Scientist: The target is a BC1872 family protein from Paenibacillus: MTREEILKLEGRLLDAAVAKHVMGWTDFTPIDPDYDFTVRANGRNSNYATSPDGKRTWFPVYHREISSAWEVLNKLIQLGMEINVGFYEKWDCAIDYRGTQYDEQAETAPEAICKASLLAVLGI

The starting nanobody, numbered sequentially along its chain, is: QVQLVESGGGLVQAGGSLRLSCAASGFIVGNEGMYWYRQAPGKEREWVAAIFTPDDGTEYADSVKGRFTISRDNAKNTVYLQMNSLKPEDTAVYYCYVFLIFDYWGQGTQVTVSA

Predicted complex (target, then binder):
Amino acid sequence: MTREEILKLEGRLLDAAVAKHVMGWTDFTPIDPDYDFTVRANGRNSNYATSPDGKRTWFPVYHREISSAWEVLNKLIQLGMEINVGFYEKWDCAIDYRGTQYDEQAETAPEAICKASLLAVLGI
Amino acid sequence: QVQLVESGGGLVQAGGSLRLSCAASGFIVGNEGMYWYRQAPGKEREWVAAIFTPDDGTEYADSVKGRFTISRDNAKNTVYLQMNSLKPEDTAVYYCYVFLIFDYWGQGTQVTVSA
Repeated sequence: MTREEILKLEGRLLDAAVAKHVMGWTDFTPIDPDYDFTVRANGRNSNYATSPDGKRTWFPVYHREISSAWEVLNKLIQLGMEINVGFYEKWDCAIDYRGTQYDEQAETAPEAICKASLLAVLGI
Repeated sequence: QVQLVESGGGLVQAGGSLRLSCAASGFIVGNEGMYWYRQAPGKEREWVAAIFTPDDGTEYADSVKGRFTISRDNAKNTVYLQMNSLKPEDTAVYYCYVFLIFDYWGQGTQVTVSA
């Protein structure tokens, strides 16, 4: 898994990666990139996983919902990371952790937060 | 490199049994939720069974409950689907699935149940 591969993640795939690697979700269903929360006629849902507290439900839309992206920031703070989110032509999330800086830009703040958080947690 | 390879499919009479295998490489199956899906001709891919972490809890689609059993052998890094009391309606390509950083699907194995 490379930095380049992470930077190509978008939408619900980006959300799933954040849920798994940053927020501690497990047991992921297949990811449906076309919907936030997919309900199938037979009760089979996509974009579903087990939350850190053991509940099966849809993982958050971290890449688009600012309140969900805020939860990611709080998790990073709990992990001991120092964070700066700013805007200059694009949104930037810069994370300092254990002497290394992880930094990514995106068109929106939630996207920048999601991508930078993955790089920092995975150490790449 | 992550890879899933299904095997064990074939032609069987109604009422018969088959055991499908999903051999995994590039990750440890015991650390992940693993799924079996199937796709019949002209239909959408549908969920069949799941095995969850860490306690190997299982869930099944209503149409297969009591007939199919999902399991895994962590020493062989392999997930199984034991299929008993097979019906013509079980005819499909069967796929195993895992999520890591991306979706990973196997190539599928054909199961055909004759009346």

Colleague: All structures and binding changes here are computed predictions, not measurements.

Scientist: The first round changes the binder's Phe99 to Leu and Ile101 to Val, in CDR3. Phe99 rests against the target's Ala16, Lys20, Phe28 and Ile31, and Ile101 against its Met1, Leu9 and Ala17. Does binding improve, suffer or hold?

Colleague: It likely suffers badly, with no reliable pose predicted. Shrinking both side chains may leave this largely nonpolar surface underfilled.

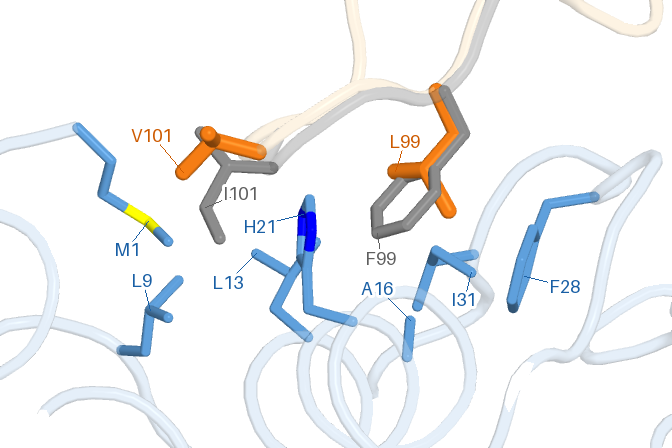
Phe99 to Leu and Ile101 to Val near target Met1, Leu9 and Phe28, with old side chains gray, new ones orange and target residues blue. Throughout, dashed lines are the polar contacts of just the one model drawn; only those that persist from model to model count as bonds in the text.

Scientist: Next, in CDR3, Tyr97 to Gln and Phe102 to Leu. Tyr97 lies on target Thr29 and Pro30, hydrogen-bonding to Thr29's backbone; Phe102 meets target Glu5 and Leu9. Better, worse or equivalent?

Colleague: A worse binder, by prediction. Gln97 keeps only Pro30 and Leu102 just grazes Leu9, though the binder's Asp103 gains Pro30. Losing the broad rings probably costs packing.

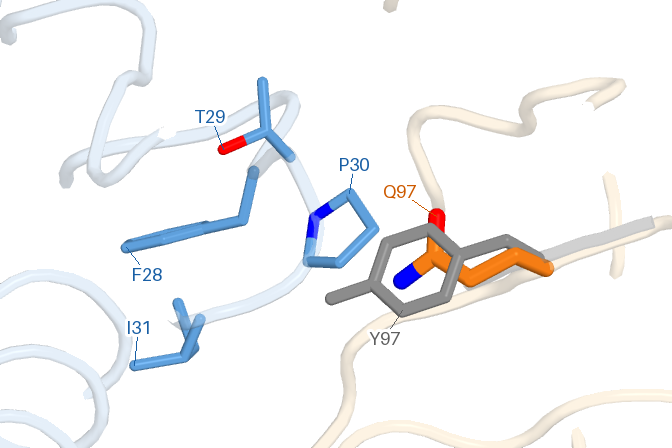
Tyr97 to Gln beside target Thr29 and Pro30.

Scientist: Now Tyr97 to Asn, at target Thr29 and Pro30, with Phe99 to Trp, by target Ala16 and Phe28. Up, down or flat?

Colleague: Sharply down in the prediction, without a dependable pose. Asn may be too short, Trp too bulky, or both.

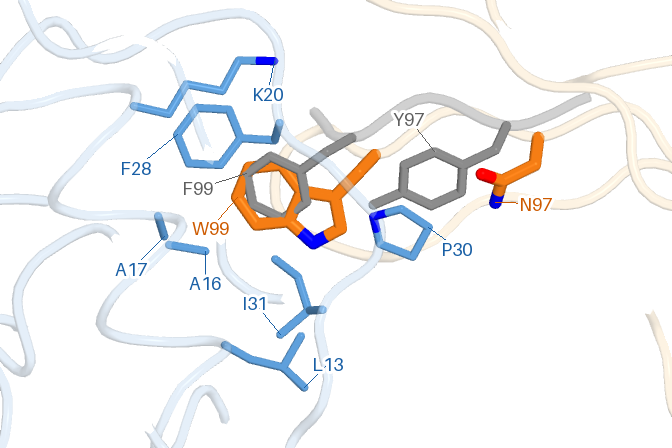
Phe99 to Trp and Tyr97 to Asn near target Ala16, Phe28 and Pro30.

Scientist: Take Glu32 to Val in CDR1 and Thr53 to Val in CDR2. Glu32 forms a salt bridge with target Lys20; Thr53 hydrogen-bonds to target Asp27 through backbone and side chain. Stronger or weaker than the baseline?

Colleague: Predicted to be much weaker, with no trustworthy placement. Valine offers neither charge nor hydroxyl, plausibly leaving those charged target residues poorly partnered.

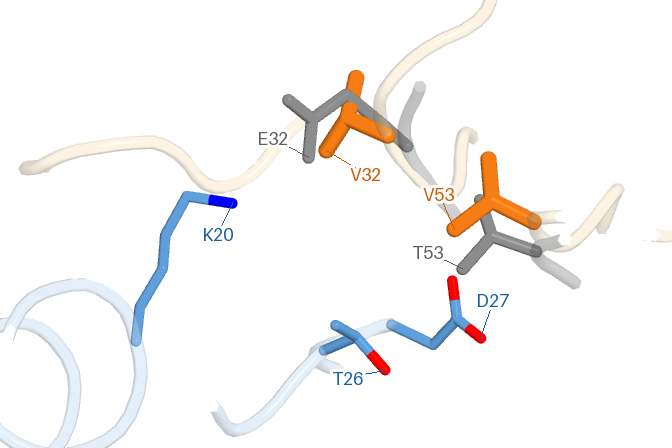
Thr53 to Val and Glu32 to Val near target Asp27 and Lys20.

Scientist: What about Tyr97 to Leu, Phe99 to Gly and Asp103 to Tyr? The rings cover the target's Phe28 to Ile31 loop, and Asp103 touches Ile31 and hydrogen-bonds to its backbone. Do these help, harm or preserve binding?

Colleague: They likely harm it greatly, and the pose is uncertain. Glycine would leave a cavity and loosen CDR3, though any of these edits could contribute.

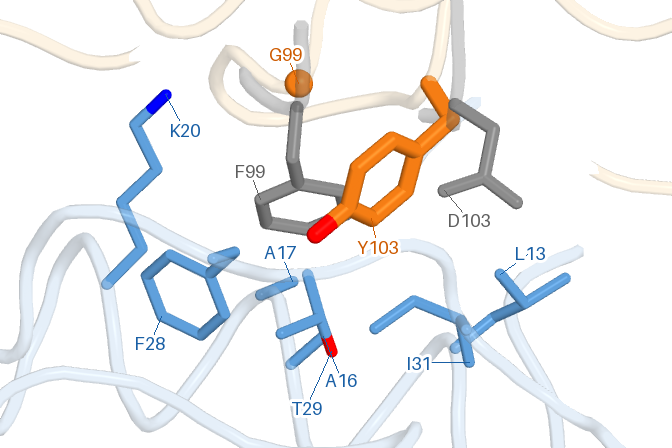
Phe99 to Gly and Asp103 to Tyr near target Ala16, Phe28 and Ile31.

Scientist: Evaluate Tyr35 to Leu with Phe99 to Val. Tyr35, in CDR1, lies along target Asp27, Phe28 and Thr29, hydrogen-bonding to Asp27's backbone and Arg56. Phe99 also touches Phe28.

Colleague: A far worse binder is predicted, with no convincing pose. Both rings against Phe28 disappear, probably undermining the grip on that loop.

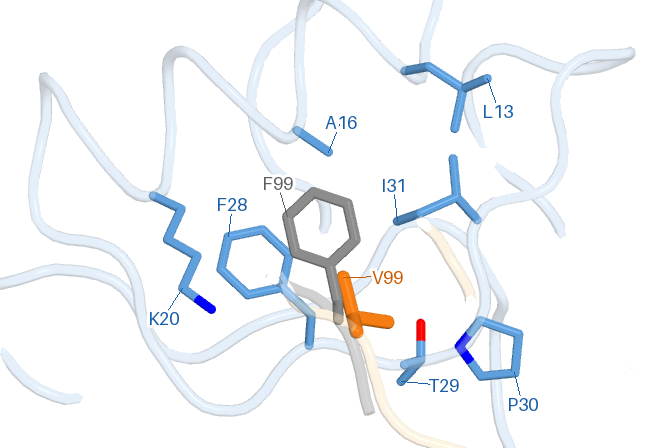
Phe99 to Val near target Ala16, Phe28 and Ile31.

Scientist: Then Phe99 to Leu and Asp103 to Pro, both at positions touching target Ile31. Up, down or flat?

Colleague: About flat in the prediction, so the baseline stays. Leu99 keeps target Phe28 and Ile31, and its backbone hydrogen-bonds to Lys20. Pro103 meets target Leu13 instead. The binder's Glu59 gains a salt bridge with target Arg44, while Ile101 loses Leu9. So leucine can fit at 99, perhaps helped by the new contacts.

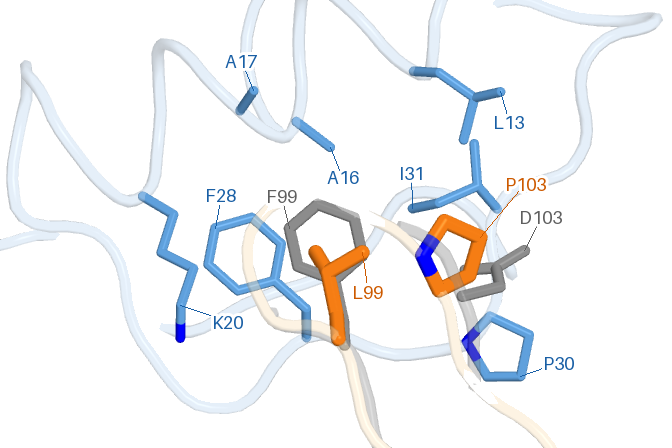
Phe99 to Leu and Asp103 to Pro near target Leu13, Lys20 and Ile31.

Scientist: Consider Tyr35 to Val, Phe52 to Asn and Phe99 to Trp. Phe52, in CDR2, leans on target Asp27 and Arg56; the others contact target Phe28. Stronger or weaker?

Colleague: Much weaker, as modelled, and not reliably docked. Losing both rings around Asp27 could explain it, as could crowding by Trp99.

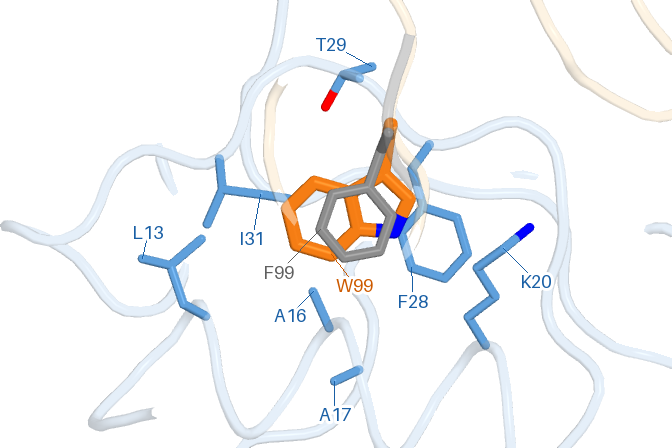
Phe99 to Trp, overlaid on the earlier pose, near target Ala16, Lys20 and Phe28.

Scientist: Estimate the effect of Tyr97 to His, at target Thr29 and Pro30, with Phe99 to Pro, at target Phe28 and Ile31.

Colleague: They likely impair binding severely, leaving the pose unresolved. Proline may distort CDR3, and histidine offers a smaller, more polar ring.

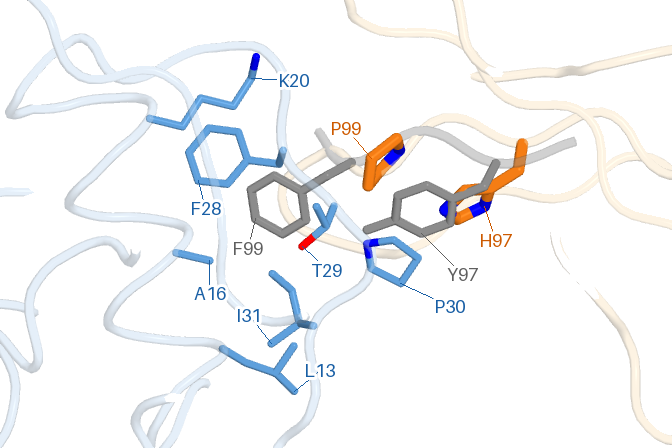
Phe99 to Pro and Tyr97 to His near target Phe28, Thr29 and Pro30.

Scientist: Now the binder's Gly30 to Ser, Phe99 to Glu and Ile101 to Asp. Gly30, in CDR1, has no steady contact; the others cover target residues including Phe28 and Leu9. Better, worse or equivalent?

Colleague: Far worse by prediction, with no credible pose. Burying carboxylates against nonpolar groups is costly, which seems likelier to matter than the serine.

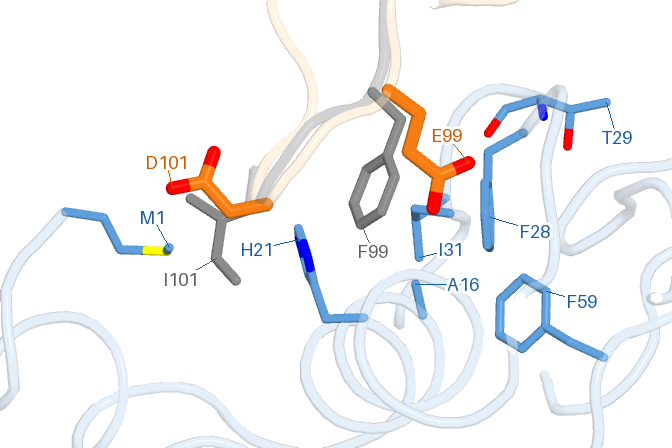
Phe99 to Glu and Ile101 to Asp, overlaid on the earlier pose, near target Met1, Ala16 and Phe28.

Scientist: Next come Tyr35 to Phe, Tyr97 to Phe and Ile101 to Tyr. The tyrosines pack and hydrogen-bond along the target's Asp27 to Pro30 stretch; Ile101 touches its Met1, Leu9 and Ala17. Up, down or flat?

Colleague: Well up in the prediction, making this the baseline. Phe35 and Phe97 keep the packing without the hydrogen bonds, suggesting the rings matter more than the hydroxyls. Tyr101 now meets target Met1, His21 and Leu122. Its longer reach may help, but no edit is isolated.

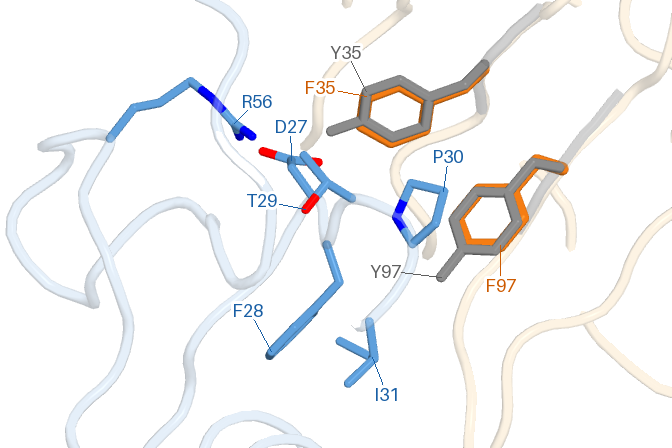
Tyr35 to Phe and Tyr97 to Phe along target Asp27, Phe28, Thr29 and Pro30.

Scientist: On that baseline, take Glu32 to Val and, in CDR2, Glu59 to Leu. These glutamates form salt bridges with target Lys20 and Arg44, respectively. Stronger or weaker?

Colleague: Predicted to be far weaker, with no secure placement. Charge pairing probably helps orient the binder. Both variants with Val32 fare badly, though each has another edit.

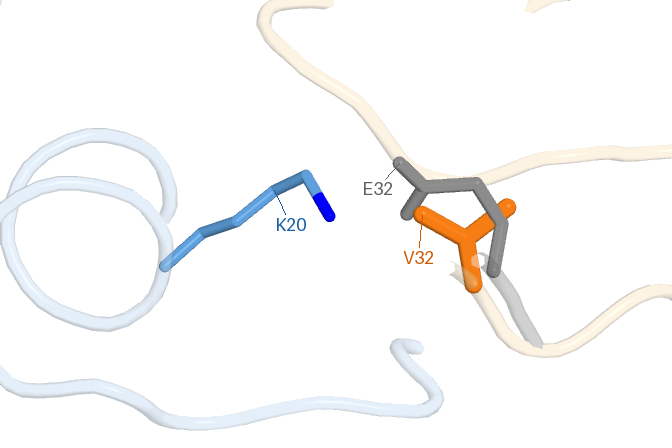
Glu32 to Val, overlaid on the earlier pose, beside target Lys20.

Scientist: What about Phe97 to Tyr and Tyr101 to Trp? Phe97 sits on target Thr29 and Pro30, and Tyr101 on target Met1, His21 and Leu122. Is binding improved, impaired or maintained?

Colleague: Likely improved, and both edits enter the baseline. Tyr97 regains its hydrogen bond to Thr29's backbone. Trp101 keeps the tyrosine's partners and adds target Ile6, Leu9, Ala17 and Leu118. The indole seems to fill this hydrophobic pocket between helices more fully, though either edit could drive the gain.

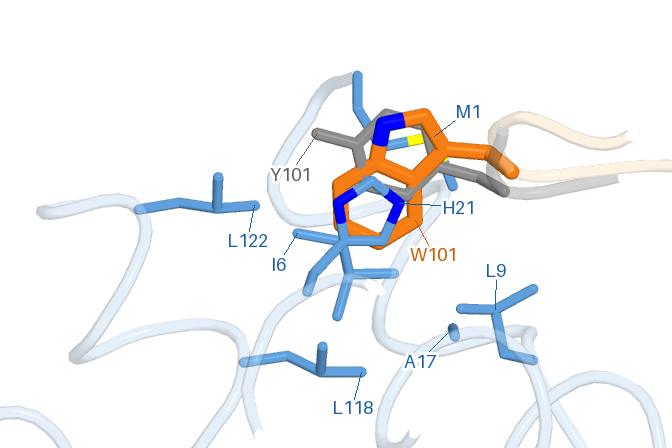
Tyr101 to Trp among target Met1, Ile6, Leu9, Ala17, His21, Leu118 and Leu122.

Scientist: Evaluate Phe35 to Val, Thr53 to Leu and Phe99 to Leu. Phe35 covers target Asp27 to Thr29, Thr53 hydrogen-bonds to Asp27, and Phe99 contacts Phe28 and its surroundings.

Colleague: A much worse binder is expected, with an unreliable pose. Since Leu99 is tolerated in another setting, I suspect the changes around Asp27, particularly the lost ring at 35.

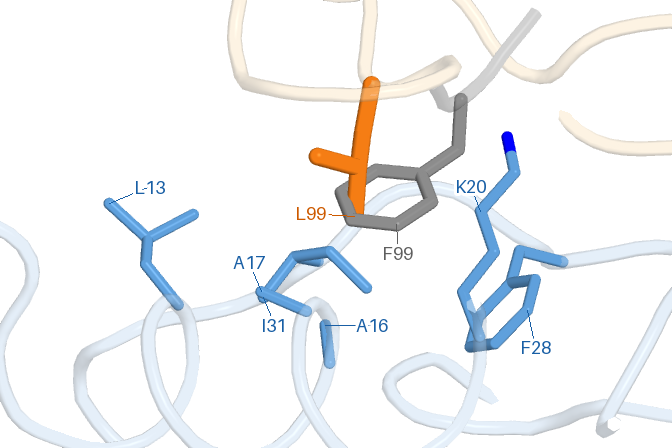
Phe99 to Leu near target Ala16, Lys20, Phe28 and Ile31.

Scientist: Then Phe99 to Glu, against target Phe28 and Ile31, and Trp101 to Asp, in the pocket by target Leu118. Up, down or flat?

Colleague: Steeply down, says the prediction, and no pose is convincing. Again, acids replace large hydrophobic side chains, presumably losing packing while giving up favorable contact with water.

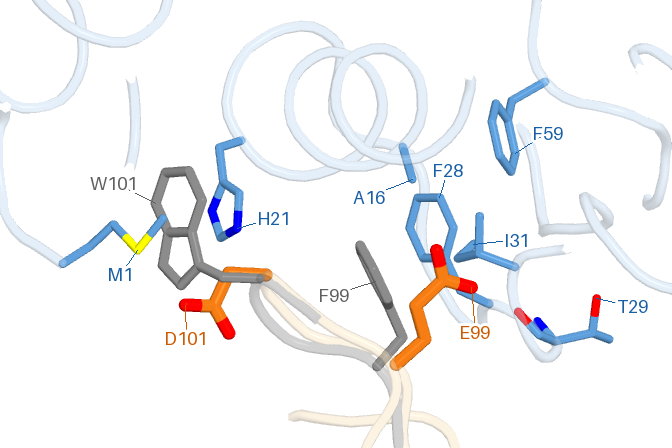
Phe99 to Glu and Trp101 to Asp, overlaid on the earlier pose, near target Met1, His21 and Phe28.

Scientist: Consider the binder's Ile28 to Thr in CDR1, Asp55 to Gly in CDR2, and Asp103 to Asn. Ile28 and Asp55 make no lasting contact. Asp103 touches target Pro30 and Ile31, hydrogen-bonding to Ile31's backbone. Stronger or weaker?

Colleague: Stronger by prediction, so all are kept. Asn103 holds the same contacts, Thr28 and Gly55 still make no steady ones, and Thr53 loses its side-chain bond to target Asp27. The contacts don't explain the gain.

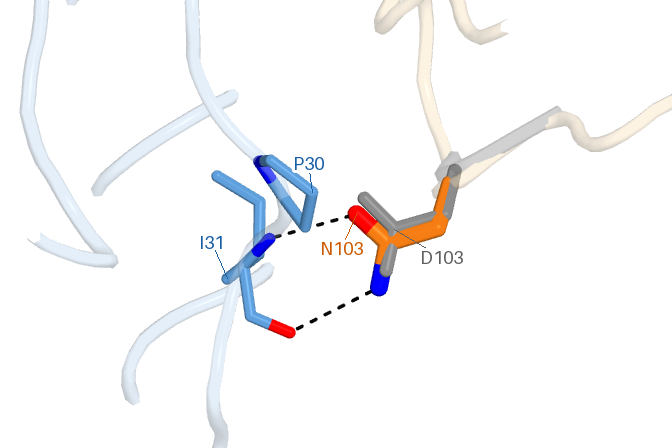
Asp103 to Asn beside target Pro30 and Ile31.

Scientist: Which design is best overall?

Colleague: That one, predicted with a confident interface to bind far better than the start. It carries Thr28, Phe35, Gly55, Trp101 and Asn103: QVQLVESGGGLVQAGGSLRLSCAASGFTVGNEGMFWYRQAPGKEREWVAAIFTPGDGTEYADSVKGRFTISRDNAKNTVYLQMNSLKPEDTAVYYCYVFLWFNYWGQGTQVTVSA

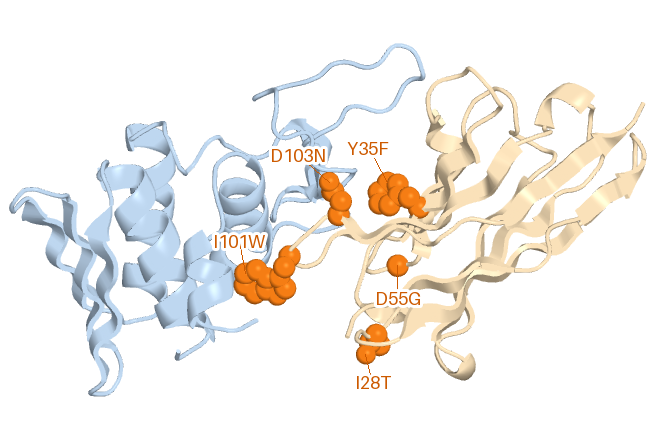
The whole final complex, with the target pale blue, the binder pale orange and side chains differing from the start as orange spheres.

Scientist: What does this target want from a binder?

Colleague: The predictions favor a large aromatic at binder position 101, with Trp filling the helical pocket in the best design. They favor rings along the target's Asp27 to Ile31 loop: Phe35, Phe52, Tyr97 and Phe99, although Leu can serve at 99 alongside Pro103. Around these, they favor Glu32 and Glu59 pairing with target Lys20 and Arg44, and Asn103 bonding to Ile31's backbone.

They disfavor acids at 99 and 101, variants with Gly, Val, Pro or Trp at 99, loss of the ring at 35 or 97, and hydrophobic replacements for those glutamates or Thr53. Because every round combines edits, each single-position preference remains an inference.